Interviewer: The target is an ankyrin repeat-containing domain protein from Petromyces alliaceus: MRSLYLAAYNGHESTVRLLLGHGATIGTEWRCLKDIGRSGNSGIIMAFVEACSSITDETHRKWALENLWGDM

The starting nanobody is: QVQLVESGGGLVQPGGSLRLSCAASGSDFIPNIMGWYRQAPGEQRESVASMSKRGNTYYADSVKGRFTISRDNAKNTVALQMNSLKPEDTAVYYCHALYLSRGRLDDYWGQGTQVTVSS

Here is the predicted structure of the unmutated complex.
């Protein structure tokens, strides 16, 4: 499991934001994104929404956001 | 315009309890997440507890087992029952509401309510 998602699952918002700021990317980990979206953790969810919204490929961006907030 | 109104803060002795409440007004939408952050002097604001409209909860490790978050989606309110309070819980507590709609994230903050745990 990538360090980004491990930090997110543990609720370590500052670590999540640090990793994203240093180039950690949103890949194809749909289950991880869904788990974050349903976590109820607003700070982690906001950090991931910001990261997903910055994805330049429109298809990837829409897919990532749909997985992130589909079960919210 | 969305407004969050907090209540329930105050001064309490260690081991005591307080219940914070917050109501969101100014929107017909149910906030996707409501919750509480706190900030002590000289520290960064930190998440305390939050709850999705579906009932999923998050608690900071420092408050697990002592604090309980609850929501009333029909009234757009969130509450935080704080038991077994410790001096390190002393902070300004802020209500937070997160709205996700059509690819847009909007968040709103309350003005804060002081909680002081002291002998």
């Amino acid at each position: 499991m990538r360090s980004l998602y491990l930090a997110a699952y543990n609720g370590h918002e500052s670590t999540v934001r640090l990793l994203l700021g240093h180039g950690a990317t949103i890949g194809t980990e749909w289950r991880c994104l869904k788990d974050i979206g349903r976590s109820g953790n607003s700070g982690i969810i906001m950090a991931f929404v910001e990261a997903c919204s910055s994805i330049t490929d429109e298809t990837h961006r829409k897919w990532a956001l749909e997985n992130l907030w589909g079960d919210m | 315009q969305v407004q969050l109104v907090e209540s329930g803060g105050g001064l309490v002795q260690p081991g005591g309890s307080l219940r914070l409440s917050c109501a969101a007004s100014g929107s017909d939408f149910i906030p996707n997440i409501m919750g509480w952050y706190r900030q002590a002097p000289g520290e960064q604001r930190e998440s305390v507890a939050s709850m999705s409209k579906r009932g999923n909860t998050y608690y900071a490790d420092s408050v697990k087992g002592r604090f309980t978050i609850s929501r009333d989606n029909a009234k757009n309110t969130v509450a935080l029952q704080m038991n077994s309070l410790k001096p390190e819980d002393t902070a300004v507590y802020y209500c937070h509401a997160l709205y996700l709609s059509r690819g847009r994230l909007d968040d709103y903050w309350g003005q804060g309510t002081q909680v002081t745990v002291s002998s």

Designer: Every complex here is modelled, so structures and binding outcomes alike are predictions, not measurements.

Interviewer: Numbering each chain sequentially, what's Arg54Asn in the binder's CDR2 loop likely to do to binding?

Designer: Likely diminish it. Arg54 hydrogen-bonds to the backbone of target Asp71 and rests against that residue and Met72. The shorter asparagine only grazes them, suggesting that reach matters. The starting sequence remains the working design, the base for each step until something beats it.

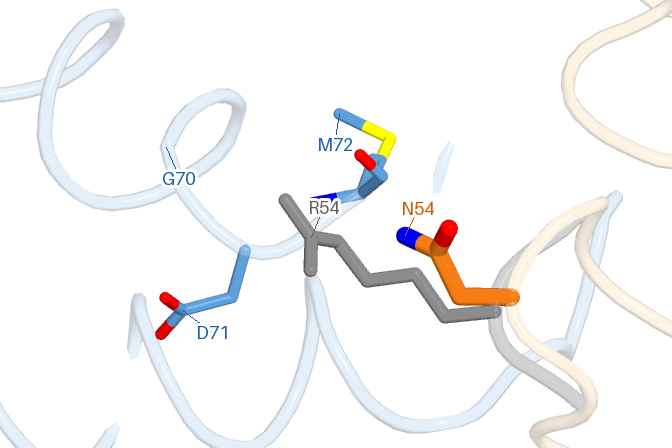
Arg54Asn, with the old side chain gray, the new one orange, and target Gly70, Asp71 and Met72 blue. Dashes in these pictures mark polar contacts in a single prediction; the description keeps to bonds found in a majority of the models.

Interviewer: Would Asn56Trp in CDR2, with Leu100Met in CDR3, strengthen the binder's grip?

Designer: No, the predicted grip is far weaker. Asn56 contacts target Arg38 and hydrogen-bonds to its backbone, while Leu100 lies against target Trp69 and Met72. The variant can't be placed reliably, and neither replacement can be blamed alone.

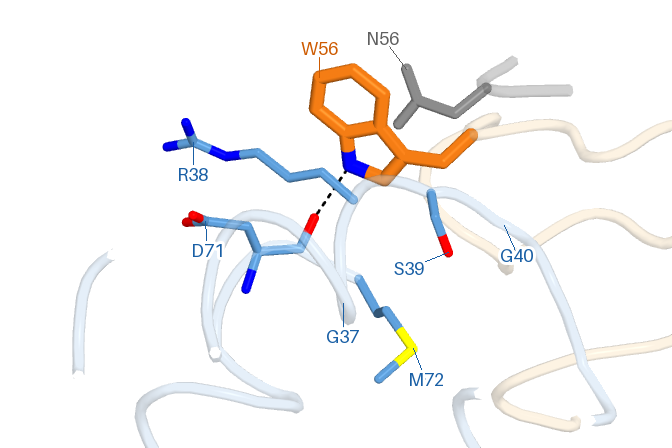
Asn56Trp near target Arg38, Ser39 and Gly40.

Interviewer: Rank Lys53Gly, in CDR2, against the working design.

Designer: The working design is predicted to bind far more strongly. Lys53 only brushes target Met72, yet glycine leaves the binder without a dependable pose. That faint contact hardly explains it; perhaps glycine makes the loop too flexible.

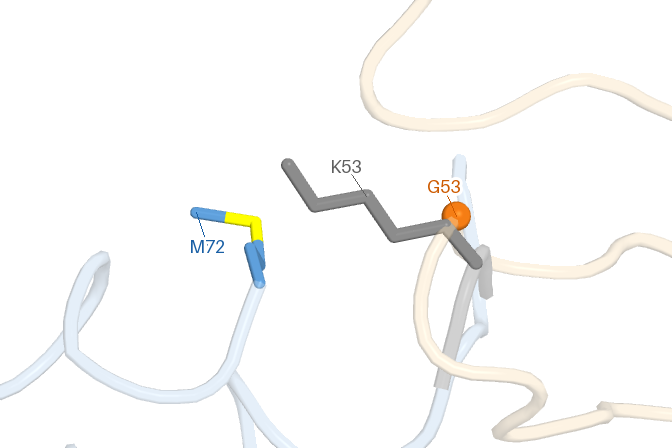
Lys53Gly beside target Met72.

Interviewer: Would Arg54Gln with Gly103Leu make a stronger or weaker candidate?

Designer: Weaker, the prediction suggests. Gln54 gives up arginine's hold on target Asp71 and Met72, and binder Asn56 stops leaning on target Arg38. Position 103 in CDR3 skims target Trp69 either way. Losing arginine is the plausible cause, though it isn't isolated here.

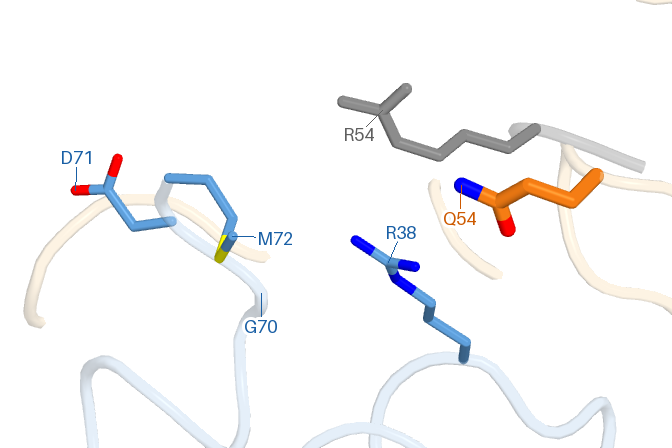
Arg54Gln with target Arg38, Asp71 and Met72.

Interviewer: What are Tyr58Phe and Leu105Ile likely to do to binding?

Designer: Likely enhance it, and both enter the working design. In CDR2, Phe58 meets target Asn41 as tyrosine does, so the hydroxyl looks dispensable. In CDR3, Ile105 keeps target Val49 and trades Met46 for Trp69. Binder Leu100 also gains Val49, while framework Tyr37 loses its hydrogen bond to the backbone of target Gly43. The hydrophobic fit may be better, but the credit belongs to the pair.

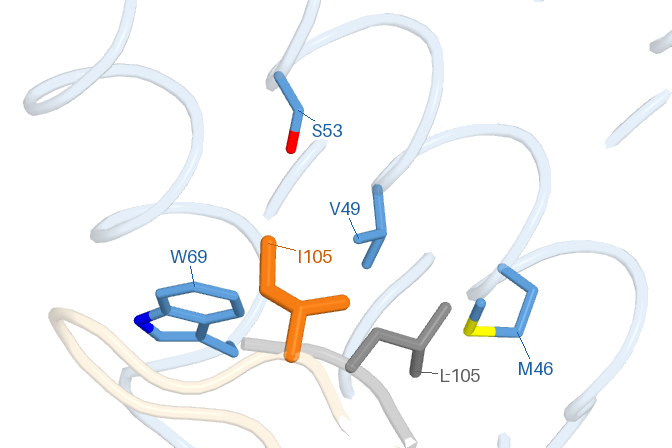
Leu105Ile among target Met46, Val49, Ser53 and Trp69.

Interviewer: Would Asn56Gln strengthen the grip?

Designer: No, it greatly weakens the modelled grip. Glutamine stays against target Arg38 and adds a hydrogen bond to its backbone, which Asn56 now lacks. Binder Tyr37 regains target Gly43, while binder Leu100 loses target Val49. These shifts don't readily explain so large a drop.

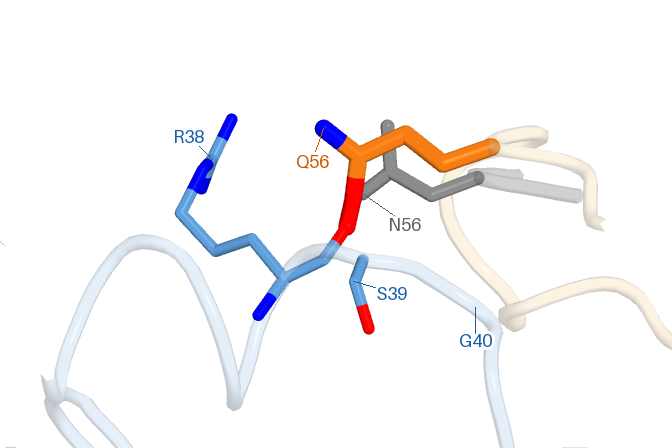
Asn56Gln beside target Arg38, Ser39 and Gly40.

Interviewer: Which binds more strongly, Leu100Phe or the working design?

Designer: The working design, by prediction. Leu100 touches target Val49, Trp69 and Met72, whereas phenylalanine keeps only Trp69. Binder Arg54 also loses its packing against target Asp71. A flat ring seems to fit this hydrophobic patch less well than branched leucine.

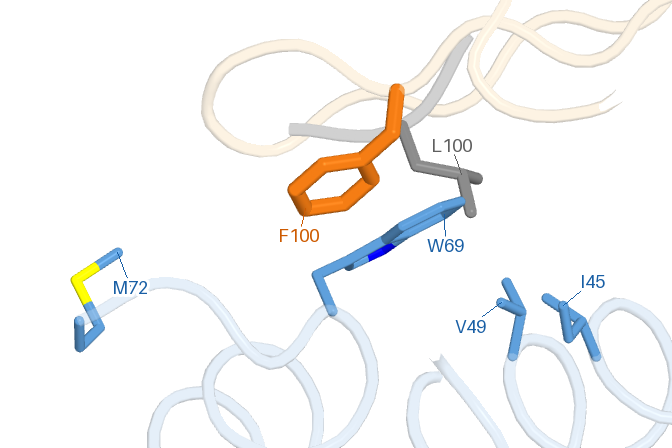
Leu100Phe among target Ile45, Val49, Trp69 and Met72.

Interviewer: Would Ser50Phe, in CDR2, be a stronger or weaker candidate?

Designer: Far weaker, as computed. Ser50 hydrogen-bonds to the backbone of target Gly40 and Ser42. Phenylalanine has no hydroxyl to offer and probably too much bulk for so close an approach, and no trustworthy pose emerges.

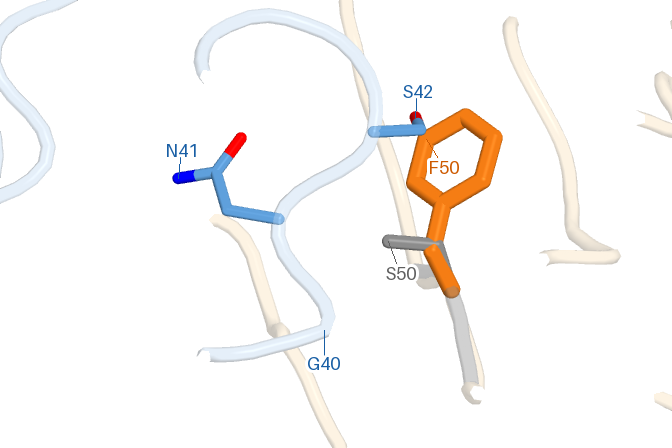
Ser50Phe laid onto the earlier design's pose, with target Gly40, Asn41 and Ser42.

Interviewer: What's Ser50Arg likely to do?

Designer: Likely diminish binding sharply. Again the binder's placement is uncertain. Arginine can donate hydrogen bonds, so polarity alone seems insufficient; I infer that this stretch of target backbone needs a small partner.

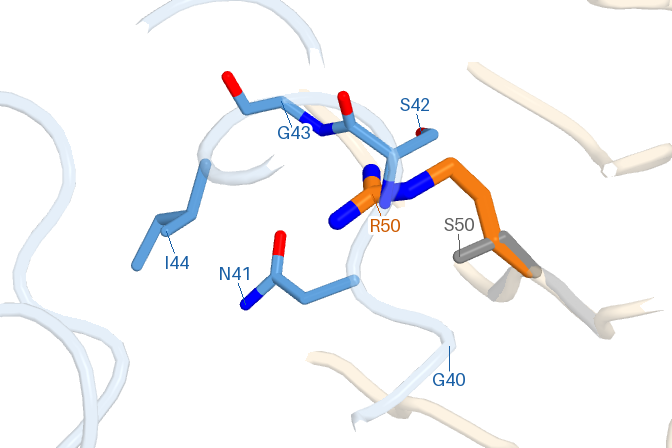
Ser50Arg laid onto the earlier design's pose, with target Gly40 through Ile44.

Interviewer: Would Leu98Ser with Leu100Phe tighten the grip?

Designer: No, it's expected to loosen greatly. In CDR3, Leu98 covers target Met46, and Leu100 spans target Val49, Trp69 and Met72. The variant has no convincing pose. Since Leu100Phe alone costs less, putting a small polar serine against methionine probably adds to the damage.

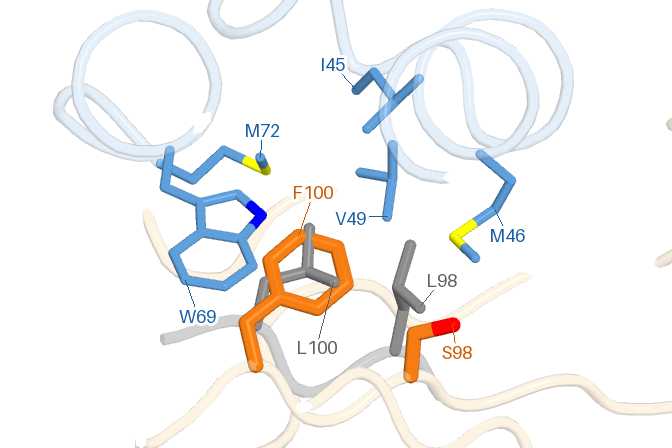
Leu98Ser and Leu100Phe with target Met46, Val49, Trp69 and Met72.

Interviewer: Rank Lys53Val plus Ser101Asp against the working design.

Designer: The working design has the stronger predicted binding. Lys53 now rests on target Met72, which valine scarcely reaches. In CDR3, Asp101 loses serine's glancing touch on target Trp69. Binder Tyr37 recovers its bond to target Gly43, but either replacement could outweigh that.

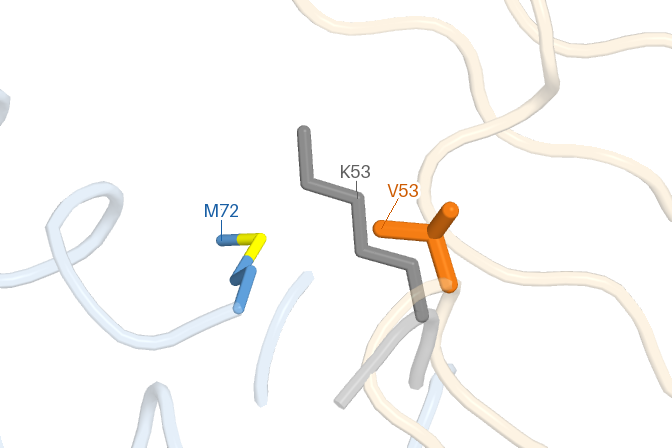
Lys53Val beside target Met72.

Interviewer: Is Asn32Tyr, in CDR1, a stronger or weaker candidate?

Designer: Much weaker in the model. Asn32 sits against target Met72, while tyrosine finds no lasting partner. Binder Arg54 and Asn56 lose their packing on target Met72 and Arg38, respectively. Binder Tyr37 and Asn56 gain hydrogen bonds to the target backbone, and Phe58 reaches target Gly11, so the larger residue may shift the whole binder.

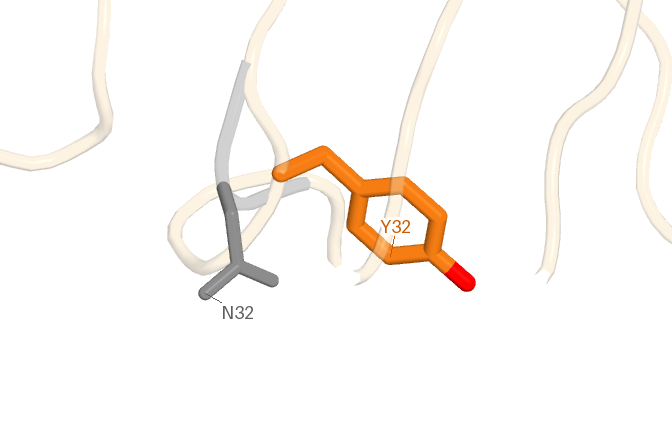
Asn32Tyr, with the old binder laid onto the new pose and no target residue near enough to draw.

Interviewer: What's Leu100Tyr likely to do to binding?

Designer: Likely reduce it. Like phenylalanine, tyrosine keeps target Trp69 but loses Val49 and Met72. Binder Leu98 picks up Trp69 and Asn56 bonds to the backbone of target Arg38, apparently without compensating. Again, an aromatic ring seems a poor shape here.

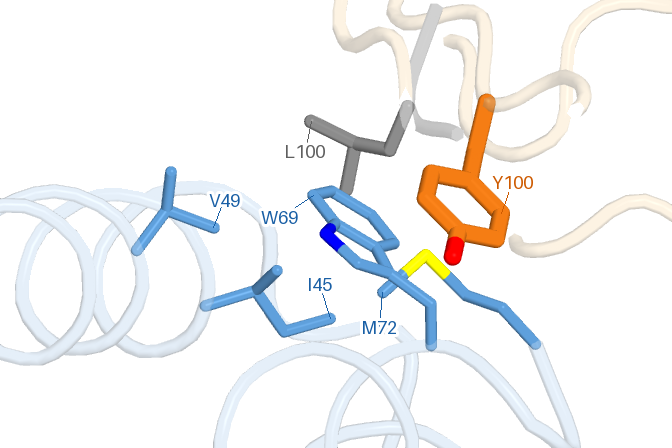
Leu100Tyr among target Ile45, Val49, Trp69 and Met72.

Interviewer: Would Arg54Asn strengthen the present working design's grip?

Designer: No, predicted binding weakens. This time asparagine hydrogen-bonds to the backbone of target Asp71 and Met72, but lacks arginine's snug contact with them. Binder Leu100 also loses target Val49. Although binder Tyr37 and Asn56 gain bonds to the target backbone, those seem not to repay the lost packing.

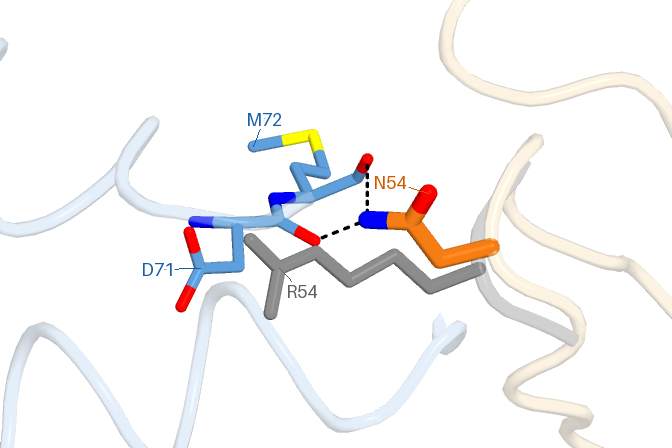
Arg54Asn beside target Asp71 and Met72.

Interviewer: Rank Asp107Phe, in CDR3, against the working design.

Designer: The variant is predicted to be stronger, and becomes the working design. Asp107 has no stable contact at this stage, whereas phenylalanine settles against target Met46. A nonpolar ring plausibly suits methionine better than a charged carboxylate does. Target Ser42 also swaps a hydrogen bond with binder Tyr37 for one with His96.

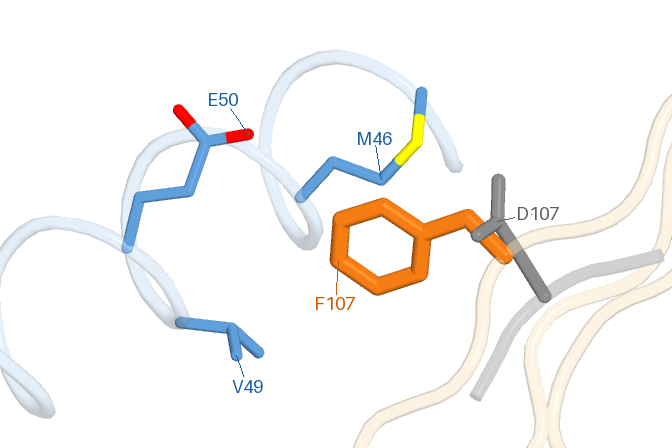
Asp107Phe near target Met46, Val49 and Glu50.

Interviewer: Would Ile33Met with Lys53Leu be a stronger or weaker candidate?

Designer: Stronger, as modelled, and both are carried forward. In CDR1, Met33 keeps isoleucine's contacts with target Ser42, Ile45 and Met72 and adds Gly40, perhaps through its longer, flexible chain. Leu53 touches Met72 less than lysine does. Elsewhere, binder Ser50, Phe107 and Trp109 gain packing against target Ser42, Glu50 and Met46, respectively. This step doesn't separate the two replacements' contributions.

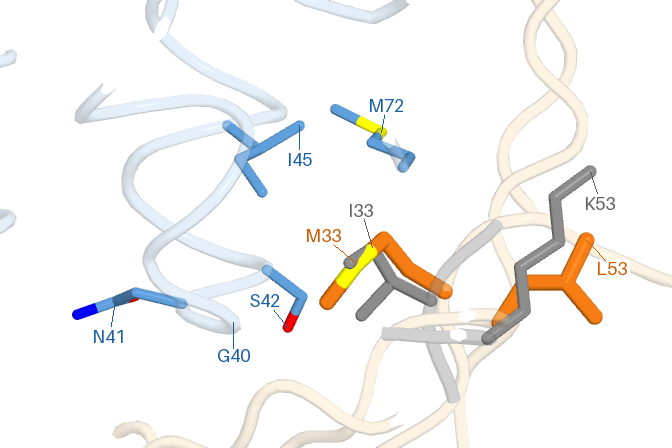
Ile33Met and Lys53Leu with target Gly40, Ser42, Ile45 and Met72.

Interviewer: What's Ile105Val likely to do?

Designer: Likely diminish binding a great deal. Valine retains target Val49 but exchanges Trp69 for Met46. Binder Asn32, Tyr37 and Leu98 lose their respective contacts with target Met72, Met46 and Ser42, though Tyr37 bonds to target Gly43 again. Isoleucine's extra carbon may help seat the loop against Trp69.

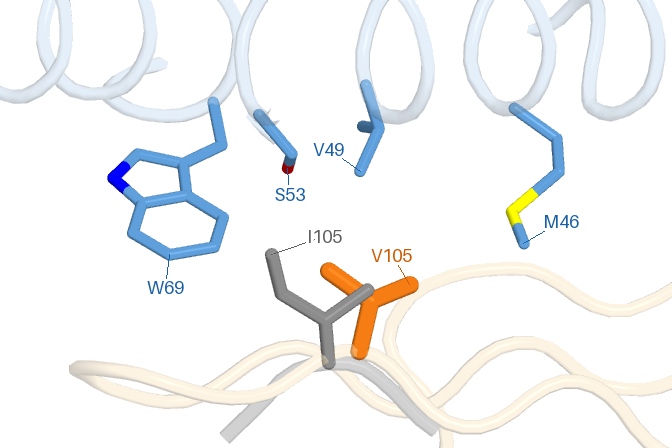
Ile105Val among target Met46, Val49, Ser53 and Trp69.

Interviewer: Would Leu98His and Arg102His, both in CDR3, strengthen the grip?

Designer: No, the computed grip is far weaker. His98 keeps target Ser42 but loses Met46. Arg102 forms a salt bridge with target Glu66, whereas His102 merely brushes target Trp69. Binder Asn32, Tyr37 and His96 lose packing too. Histidine is more polar than leucine and, unlike arginine, mostly neutral, so either replacement could hurt.

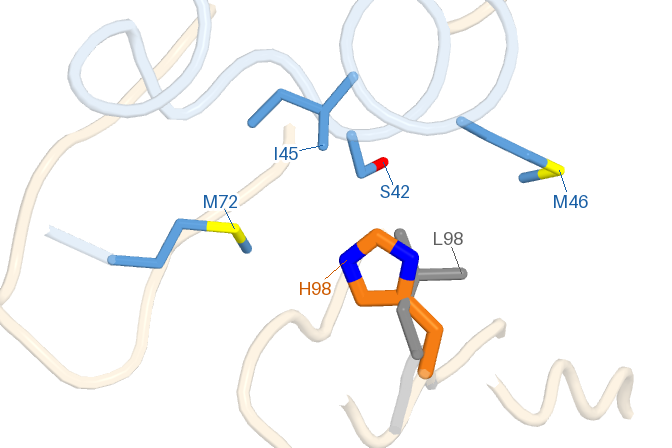
Leu98His with target Ser42, Ile45, Met46 and Met72.

Interviewer: How does Arg54Asn rank against the working design now?

Designer: The working design is expected to bind far more strongly. Asparagine preserves the backbone hydrogen bonds to target Asp71 and Met72 but nestles only against Met72. Binder His96 loses packing on target Ser42, while Tyr37 regains target Gly43. The direction matches earlier steps, though these contacts only partly explain the size.

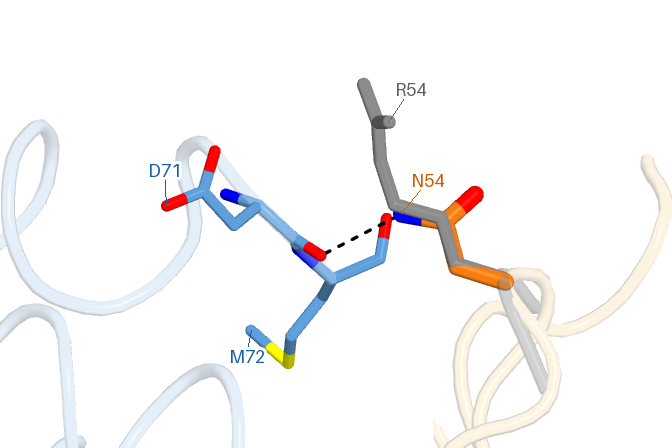
Arg54Asn with target Asp71 and Met72.

Interviewer: Which design is best overall?

Designer: The one carrying Ile33Met, Lys53Leu, Tyr58Phe, Leu105Ile and Asp107Phe. It's predicted to bind far better than the start, with a confidently modelled interface. Its sequence is: QVQLVESGGGLVQPGGSLRLSCAASGSDFIPNMMGWYRQAPGEQRESVASMSLRGNTFYADSVKGRFTISRDNAKNTVALQMNSLKPEDTAVYYCHALYLSRGRIDFYWGQGTQVTVSS

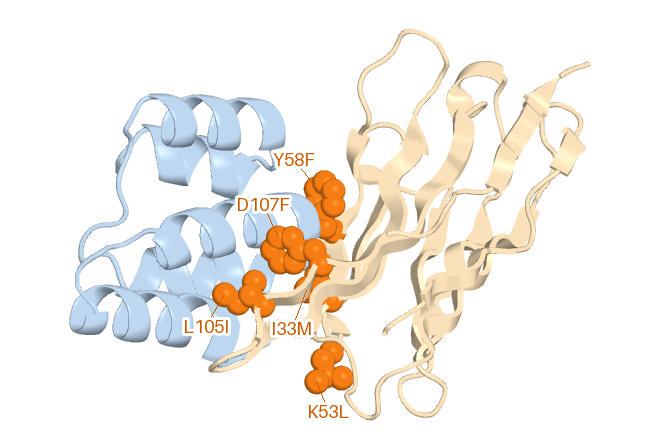
The whole final complex, with the target pale blue, the binder pale orange, and side chains that differ from the start as orange spheres.

Interviewer: What does this target want from a binder?

Designer: The predictions favor well-fitted hydrophobic cover for target Ile45, Met46, Val49, Trp69 and Met72. The binder supplies it through Met33, Leu98, Leu100, Ile105 and Phe107, helped by framework Tyr37 and Trp109. Shape appears to matter: a ring helps at 107, the only gain from a lone replacement, but leucine beats rings at 100, and isoleucine beats valine at 105.

Around that patch, they favor a small hydrogen-bonding serine at binder position 50 for the backbone of target Gly40 and Ser42, a long arginine at 54 for target Asp71 and Met72, and compact asparagines at 32 and 56. The best model also pairs binder Arg102 with target Glu66, Tyr37 with target Glu13, His96 with target Ser42, and Phe58 with target Asn41.

On the binder, they argue against larger side chains at 32, 50 and 56, glycine at 53 and a shorter residue at 54. Polar residues at 98 look unfavorable too, though that evidence comes only from paired replacements. Extra hydrogen bonds to the target backbone repeatedly accompany weaker predicted binding when packing is lost, so the predictions favor keeping the close fit first.